# Mutating a minibinder against a streptococcal DUF1803 protein

The target is a DUF1803 domain-containing protein from Streptococcus, or possibly one domain of it.

Target sequence: MIQIFNPSRLTRQPFFFKLINYLDRHDDVSLREIKREFANFANIDRSIEDYIKAGYVVRANKRYHQTVPLLGDVMDLSFDQEVFVRDDSPLYQELLNLRFETYLTNQTNQAVLVEKTDFLRNQLTLSNYFYKLKQQYPLTNQQQKLHALLGDVNPEYALKYMTTFLLKYGRKTELMQKRRDIFVDALAILGYITPNEAGRYELCLDFDKATLTFRAKESVDFSSSKL

Starting binder sequence: DRRFERLAARFARNIRRDSDEPEIARVLRDLFEQIRRSRDPRRAFARFRRRVARSRKGDGMVTLQVLEADGRIILAQLRFDGRVIFFRIR

Here is the predicted structure of the unmutated complex.
Amino acid sequence: MIQIFNPSRLTRQPFFFKLINYLDRHDDVSLREIKREFANFANIDRSIEDYIKAGYVVRANKRYHQTVPLLGDVMDLSFDQEVFVRDDSPLYQELLNLRFETYLTNQTNQAVLVEKTDFLRNQLTLSNYFYKLKQQYPLTNQQQKLHALLGDVNPEYALKYMTTFLLKYGRKTELMQKRRDIFVDALAILGYITPNEAGRYELCLDFDKATLTFRAKESVDFSSSKL
Amino acid sequence: DRRFERLAARFARNIRRDSDEPEIARVLRDLFEQIRRSRDPRRAFARFRRRVARSRKGDGMVTLQVLEADGRIILAQLRFDGRVIFFRIR
Repeated sequence: MIQIFNPSRLTRQPFFFKLINYLDRHDDVSLREIKREFANFANIDRSIEDYIKAGYVVRANKRYHQTVPLLGDVMDLSFDQEVFVRDDSPLYQELLNLRFETYLTNQTNQAVLVEKTDFLRNQLTLSNYFYKLKQQYPLTNQQQKLHALLGDVNPEYALKYMTTFLLKYGRKTELMQKRRDIFVDALAILGYITPNEAGRYELCLDFDKATLTFRAKESVDFSSSKL
Repeated sequence: DRRFERLAARFARNIRRDSDEPEIARVLRDLFEQIRRSRDPRRAFARFRRRVARSRKGDGMVTLQVLEADGRIILAQLRFDGRVIFFRIR
């Protein structure tokens, strides 16, 4: 099957995915056949015209063909690029295993948070969480725990307060937080801090005091659903 | 060289969006030149972040994304204030 990553508003439609894969497996497909196979979808005619205009479907001699641009090489990727790839291609596994570093900073303090993130954005990281909210992509169960705390909090505001707390580790190895604080709780959910038996928080990030850089370890793999 | 021309065109579009902020435009041009000359965009990003923090008070988030293969950086992407600037190094 042709799989879609970082889908646009058009290509995230369930009908789009089903139609392009039907066209990929069948020859000489007419509009009547499409309407019969996909009778449960509304606005088929309009959707097909939108797909033709966007260059994902072509109509020739009253027959329909998919023309999605399949990924040729991982080296041709851009971050957050919409990607079409066959799930039996070696490129598919290369994409699933792709990891990149994401450096997060704010304009209030000098802290740098470094996260190792995945192409699918399923790792439980602060940057993946904000990306999915902005794109309105579905959250994983672990990402939803973070959403339950942060809600509609502005991402830059959240990063500012989280890094302000983390900077206290420049002077102490354990931090007390007696009042409930959503940003401290979020850091714990992310696995960047952890409570010890005394109820104090210990740092789980690698901290470089000279550069004020906090480096996260890669998340546990089983919490990231494989596709 | 065609990859450089595409990068330069994207950079120019981002600079035009920043025409009302001449200090930011200068910093972005300097960042672009440093990344062009540098094997490690992480150093250029650290200088950019420090300059932006000095010149502008706010809660804007600046991110750098780096893809590395075989010990070499092959792609970097900067996000600042709704702008995306991306650099293909190979």

All structures and outcomes here are computed predictions, with no measurements behind them.

## Step 1: G58S/V62Y/L64M

The triple mutation G58S/V62Y/L64M comes out behind the starting design in the prediction. In the binder's first strand, V62 and L64 form backbone hydrogen bonds with target T105 and Y103, pairing the chains as in a β-sheet. Binder G58, in the preceding loop, only grazes target Q107 and T108.

The mutant cannot be placed reliably on the target, so there are no new contacts to interpret. A bulky tyrosine may disturb the pairing, but no single mutation can be blamed. The starting design remains the baseline, the best design so far.

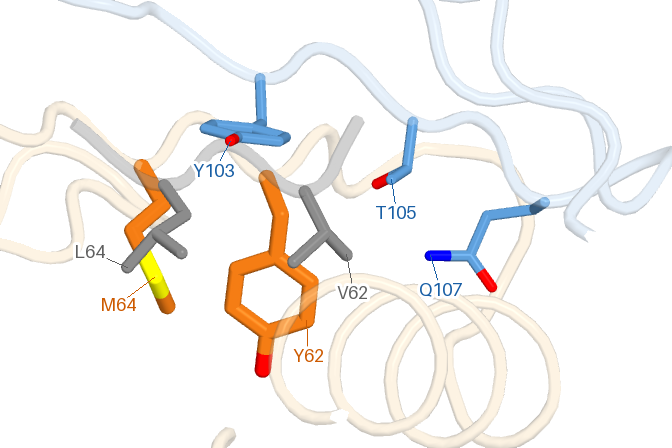
V62Y and L64M near target Y103, T105 and Q107, with old side chains in gray, new ones in orange and target residues in blue. Only one of the repeated predictions is pictured each time, with dashes for its possible hydrogen bonds; only those that persist from model to model count as bonds in the text.

## Step 2: R49H

R49H, in the binder's third helix, is predicted to be beneficial. The arginine rests against target T105 and hydrogen-bonds to the side chain and backbone of target Q110. Histidine gives up those bonds and lies against both Y103 and T105 of the target. A compact ring may cover this strand better than a long, flexible, charged side chain does. R49H enters the baseline.

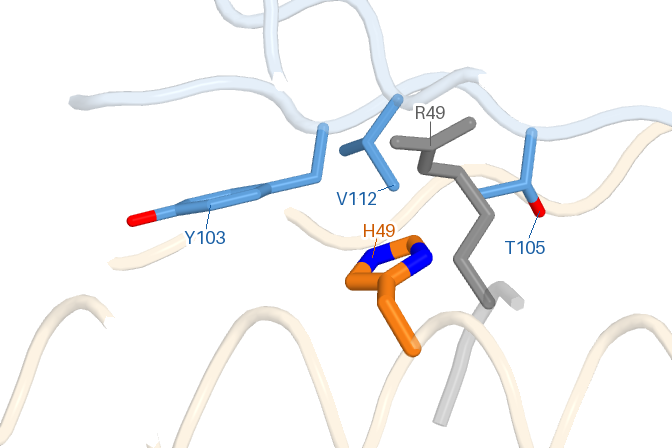
R49H beside target Y103, T105 and V112, with the old binder laid onto the new pose.

## Step 3: R43T/V62R/L64M

With R43T/V62R/L64M, predicted affinity is lower. Binder R43, in the third helix, forms a salt bridge with target D208 and touches target T211, while the short, neutral threonine finds no lasting partner. Both strand positions keep their backbone pairing, with R62 adding contact to target Q107 and M64 to target Y103. Elsewhere, binder L67 loses its contact with target F100.

The missing salt bridge is a plausible cost, although the combination does not isolate it. The baseline is unchanged.

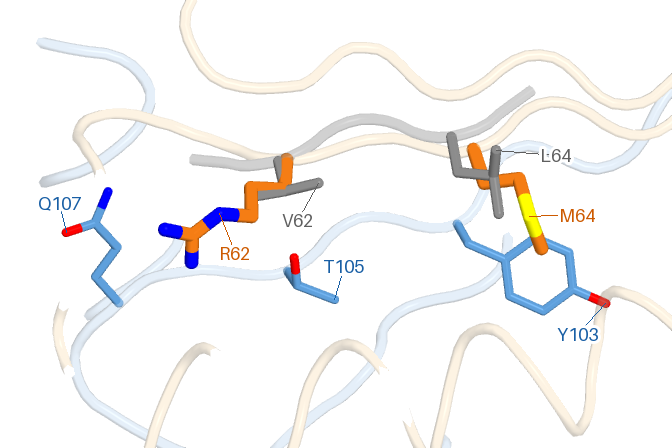
V62R and L64M with target Y103, T105 and Q107.

## Step 4: M61I

M61I, in the loop before the binder's first strand, is predicted to be neutral. Methionine touches target E156 and L159, and isoleucine keeps both while also reaching target F130 and P155. Either hydrophobic side chain appears adequate for this largely nonpolar patch, so a longer set of contacts need not mean a better design. The baseline keeps M61.

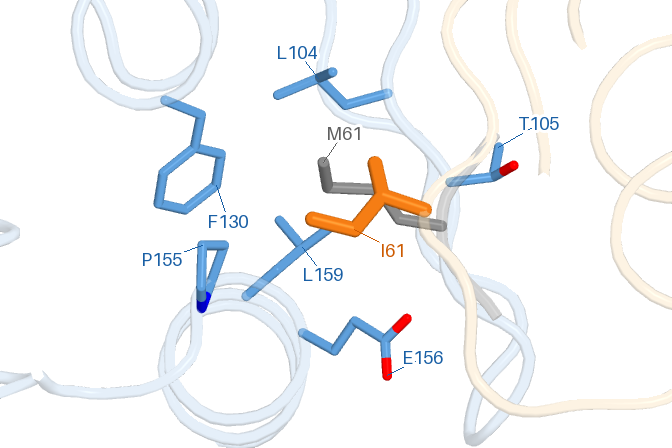
M61I among target F130, P155, E156 and L159.

## Step 5: A53K/G60N

The pair A53K/G60N is expected to hurt. Binder A53, in the third helix, and G60, in the following loop, both skim target T105, N106 and Q107, and G60 also brushes target E156. The mutant has no dependable bound arrangement. Larger residues might crowd this area, or the loop might need glycine's backbone freedom, but there are no new contacts to test either idea. Neither mutation is kept.

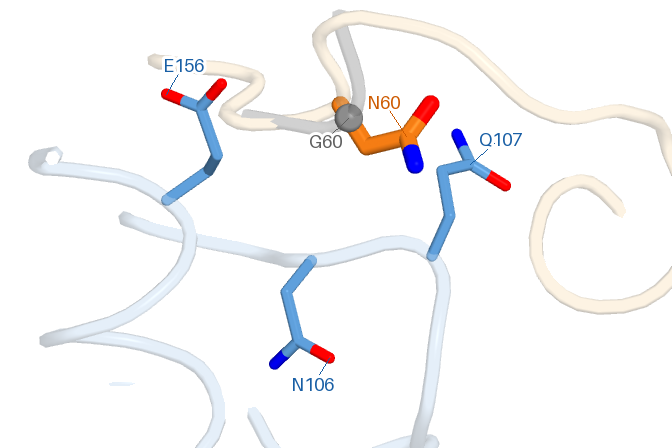
G60N near target N106, Q107 and E156.

## Step 6: A53Y

A53Y on its own comes out behind the baseline in the prediction. Where the helix's alanine hardly reaches the target, tyrosine lies against target Q107 and Q110 and hydrogen-bonds to the backbone of target T108. Binder R88 also gains a hydrogen bond to target S78.

These gains do not explain the outcome. Together with step 5, it suggests that a small residue suits position 53, perhaps because the facing target loop has little room to spare. Alanine stays.

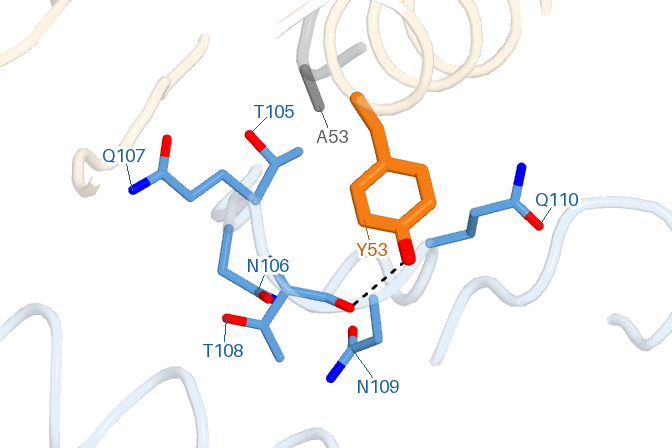
A53Y beside the target segment from T105 to Q110.

## Step 7: F45I/T63Q/R79K

Predicted affinity is much higher with F45I/T63Q/R79K. In the binder's third helix, I45 touches target Y103, as phenylalanine does. In the first strand, the longer Q63 keeps threonine's contact with target L104 and extends to target T102. In the second strand, K79 preserves arginine's salt bridge with target D80.

The helix also gains contacts: binder H49 hydrogen-bonds to the backbone of target Y103, and binder R50 bonds to the backbone of target Q110 and leans on target V112. The smaller residue at 45 may let the helix settle more closely, but the credit belongs to the set. All three mutations join the baseline.

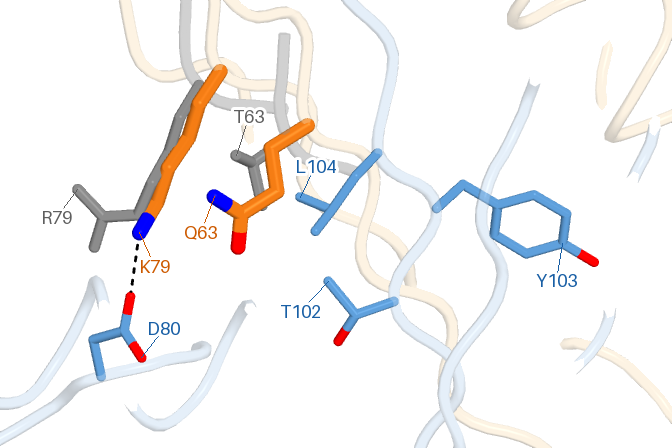
T63Q and R79K with target D80, T102, Y103 and L104.

## Step 8: F86E

F86E, in the binder's third strand, is expected to help. Phenylalanine sits against target S78 and F79. Glutamate retains both contacts and adds hydrogen bonds to the S78 side chain and the F79 backbone. This target loop offers polar groups that a carboxylate can engage and a phenyl ring cannot, which probably contributes to the gain.

Farther away, binder H49 gains a hydrogen bond to target T105, and binder M61 meets target L104 and P155. Binder R50 and R56 lose hydrogen bonds to target T211 and Q107, respectively. F86E is carried forward.

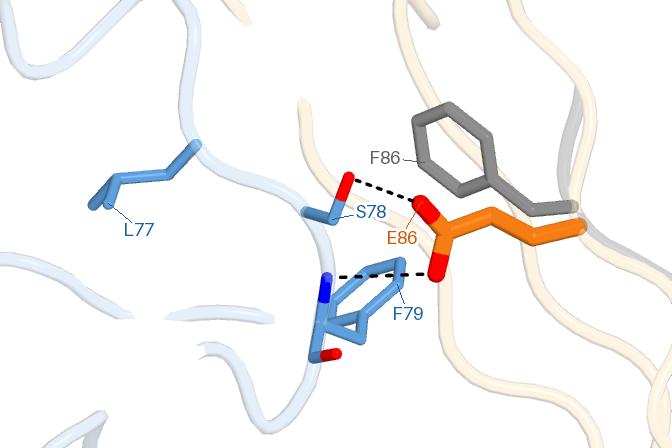
F86E next to target L77, S78 and F79.

## Step 9: M61I

On the current baseline, M61I leaves predicted affinity about the same. The loop methionine now touches target L104, P155, E156 and L159, and its backbone hydrogen-bonds to E156. Isoleucine exchanges target L104 for F130 and drops that bond, while binder V66 loses contact with target Y103. As in step 4, the patch seems to accept either hydrophobic shape. M61 is retained.

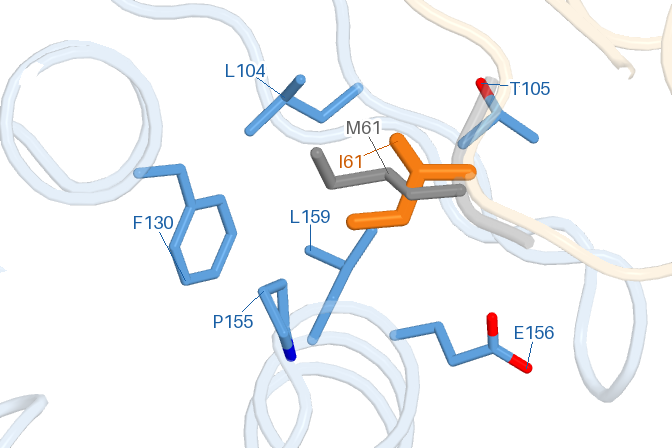
M61I with target L104, F130, P155, E156 and L159.

## Step 10: Q65N

Q65N, in the binder's first strand, comes out level in the prediction. Glutamine lies against target F79, F100 and T102. Asparagine, shorter by one methylene, still reaches both aromatic residues and meets T102 through a hydrogen bond. The two amides appear to do equivalent work, and the baseline keeps Q65.

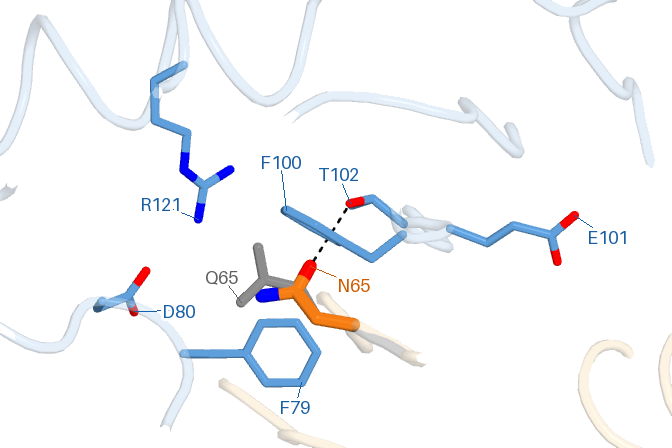
Q65N among target F79, F100, T102 and R121.

## Step 11: I73V

The mutation I73V is predicted to be neutral. Neither isoleucine nor valine makes a persistent target contact from this position in the binder's second strand. Trimming one carbon away from the interface presumably matters little, and the mutation is not adopted.

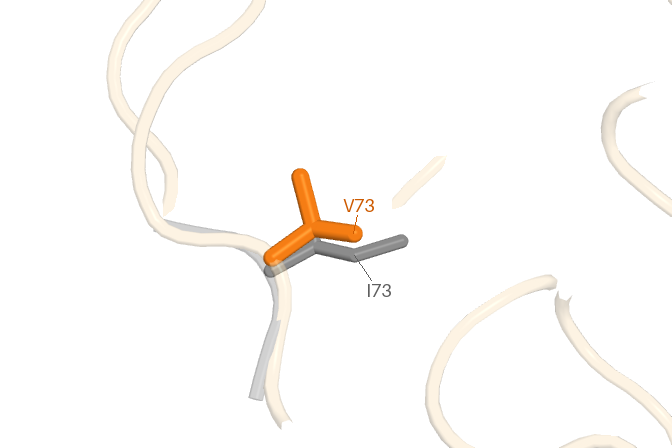
I73V, with no target residue close enough to be drawn.

## Step 12: G60H/L67W

Together, G60H/L67W are predicted to be deleterious. Binder L67, in the first strand, occupies a hydrophobic patch made of target F79, L98 and F100. Tryptophan keeps these partners and spreads to target V74, M75 and L77. In the binder loop, G60 only brushes target E156, whereas H60 touches target Q107 and bonds to it through its own backbone.

Nearby, binder R56 gains a hydrogen bond to target Q107, and binder D59 gains one to target T108 plus a salt bridge with target K160. Binder M61, however, loses target L104. The mostly added contacts do not account for the result. Both variants that replace G60 fare worse, which hints that the loop needs glycine, but each carries a second mutation. The baseline stands.

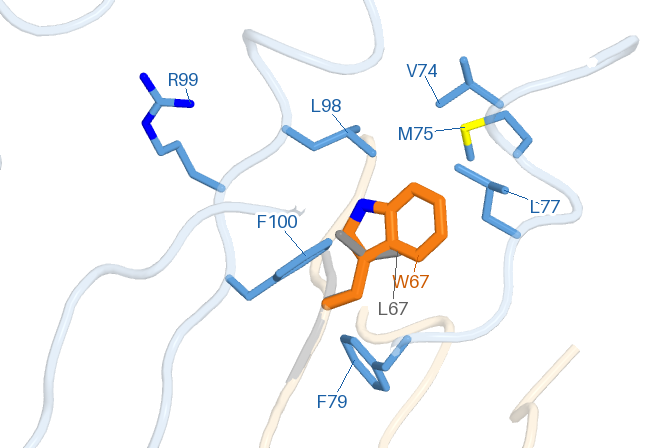
L67W among target V74, M75, L77, F79, L98 and F100.

## Step 13: A46S

A46S, in the binder's third helix, is expected neither to help nor to hurt. Alanine makes only glancing contact with target Y103, V112, T211 and T213. Serine rests against T211 and hydrogen-bonds to T213, while binder M61 loses target P155. A hydroxyl must shed water to form such a bond, so cost and gain may cancel. A46 remains.

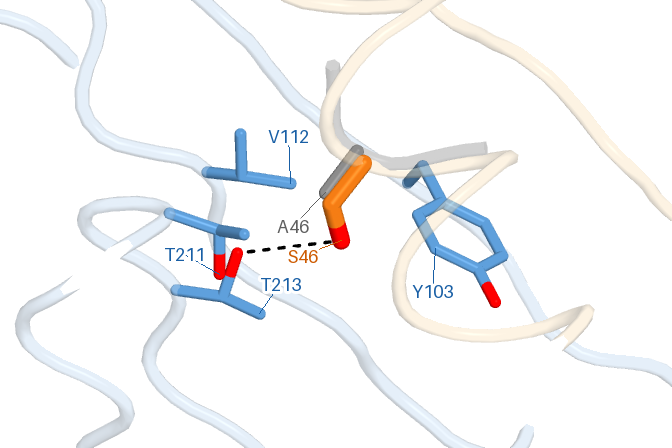
A46S facing target Y103, V112, T211 and T213.

## Step 14: L75P

L75P comes out far behind in the prediction. From the binder's second strand, leucine presses against target S78 and F79, and the proline variant yields no trustworthy complex. Proline lacks a backbone amide hydrogen and restricts backbone angles, so it probably disrupts the binder's sheet as well as removing leucine's contacts. The baseline keeps L75.

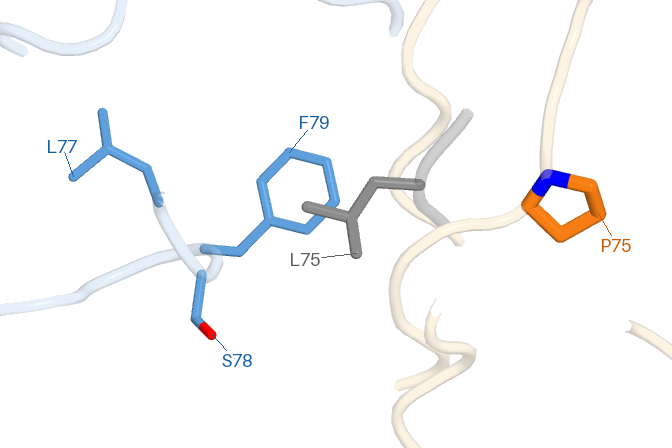
L75P near target L77, S78 and F79, with the variant laid onto the earlier design's pose.

## Step 15: A76V

Predicted affinity is essentially unchanged by A76V. At this second-strand position, alanine and valine alike only graze target F79. Elsewhere, binder R50, D59 and Q65 gain contacts with target T211, Q107 and R121, respectively, and binder V66 loses one with target Y103. The added bulk seems tolerated but finds little to do at the interface, and it is not carried forward.

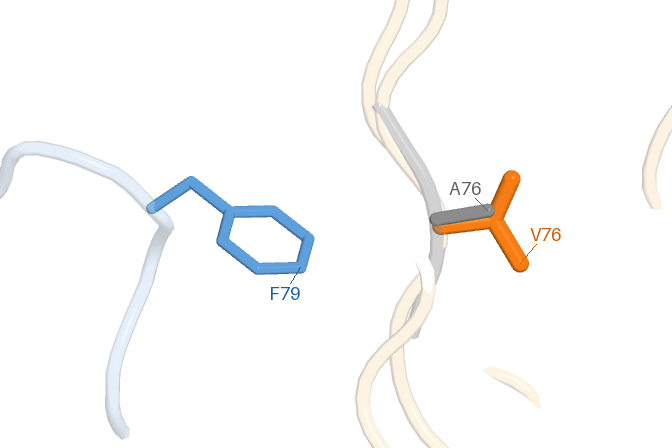
A76V near target F79.

## Step 16: R47I/H49M

R47I/H49M, both in the binder's third helix, comes out ahead in the prediction. Position 47 scarcely reaches target T211 with either side chain. H49 touches target Y103, L104 and T105, and hydrogen-bonds to T105 and the Y103 backbone. M49 keeps only the packing against Y103 and T105. Binder V62 gains packing against target T105, while binder M61 loses target P155 and its hydrogen bond to target E156.

The contacts alone do not explain the gain. As in step 2, covering target Y103 and T105 may matter more than hydrogen bonding at position 49, although R47I could also be responsible. Both mutations enter the baseline.

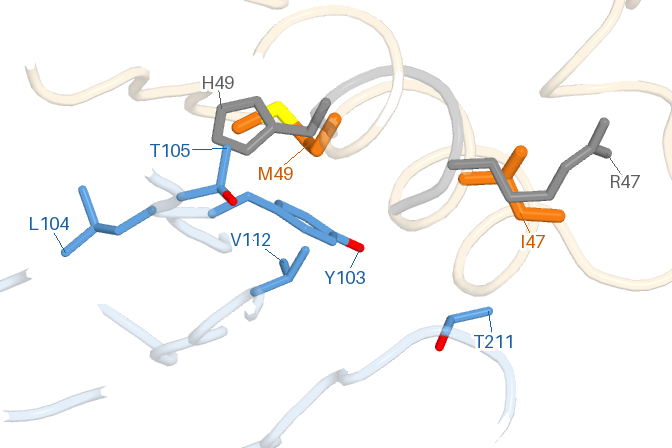
H49M and R47I with target Y103, L104, T105, V112 and T211.

## What the target wants from a binder

The best design overall comes from step 16. It differs from the start by F45I/R47I/R49M/T63Q/R79K/F86E, comes out far ahead of it in the prediction, and has a confidently modelled interface.

Final binder sequence: DRRFERLAARFARNIRRDSDEPEIARVLRDLFEQIRRSRDPRRAIAIFMRRVARSRKGDGMVQLQVLEADGRIILAQLKFDGRVIEFRIR

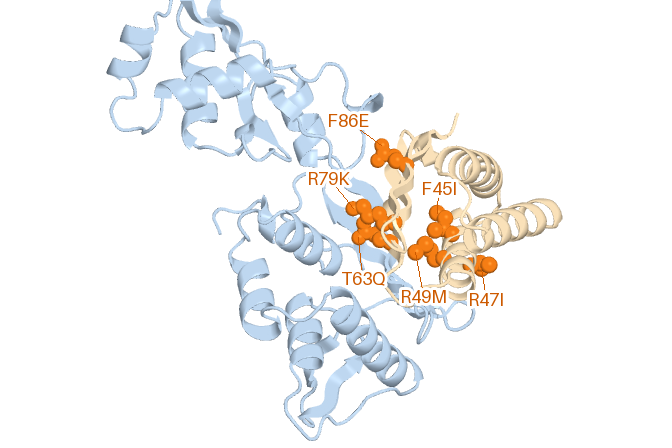
The whole final complex, with the target in pale blue, the binder in pale orange and side chains that differ from the start as orange spheres.

The predictions favor an interface built around a paired strand, with binder V62, L64 and V66 bonding backbone to backbone with target T105, Y103 and E101. Along that strand, Q63 covers target T102 and L104, either glutamine or asparagine serves at 65, and L67 meets target F79, L98 and F100. Just before it, a hydrophobic methionine or isoleucine at 61 suits the patch around target L159.

On the binder's third helix, the favored design places nonpolar I45 and M49 over target Y103, though both arrive alongside other mutations. Arginines surround them: R42 and R43 form salt bridges with target E101 and D208, and R50 and R54 hydrogen-bond to target Q110.

At the target segment from M75 to D80, the predictions favor mixed chemistry. Binder L75 and Q77 cover target F79, a positive charge at binder position 79 pairs with target D80, and binder R88 bonds to the target backbone. Glutamate at binder position 86, which hydrogen-bonds to target S78 and the F79 backbone, has the support of a single-mutation comparison.

The predictions disfavor proline at binder position 75 most strongly, and also a bulky residue at 53. Replacing G60, removing R43, or putting a large residue at 62 together with L64M all look unfavorable, but that evidence comes only from combined mutations. Extra contacts by themselves are a poor guide to predicted affinity.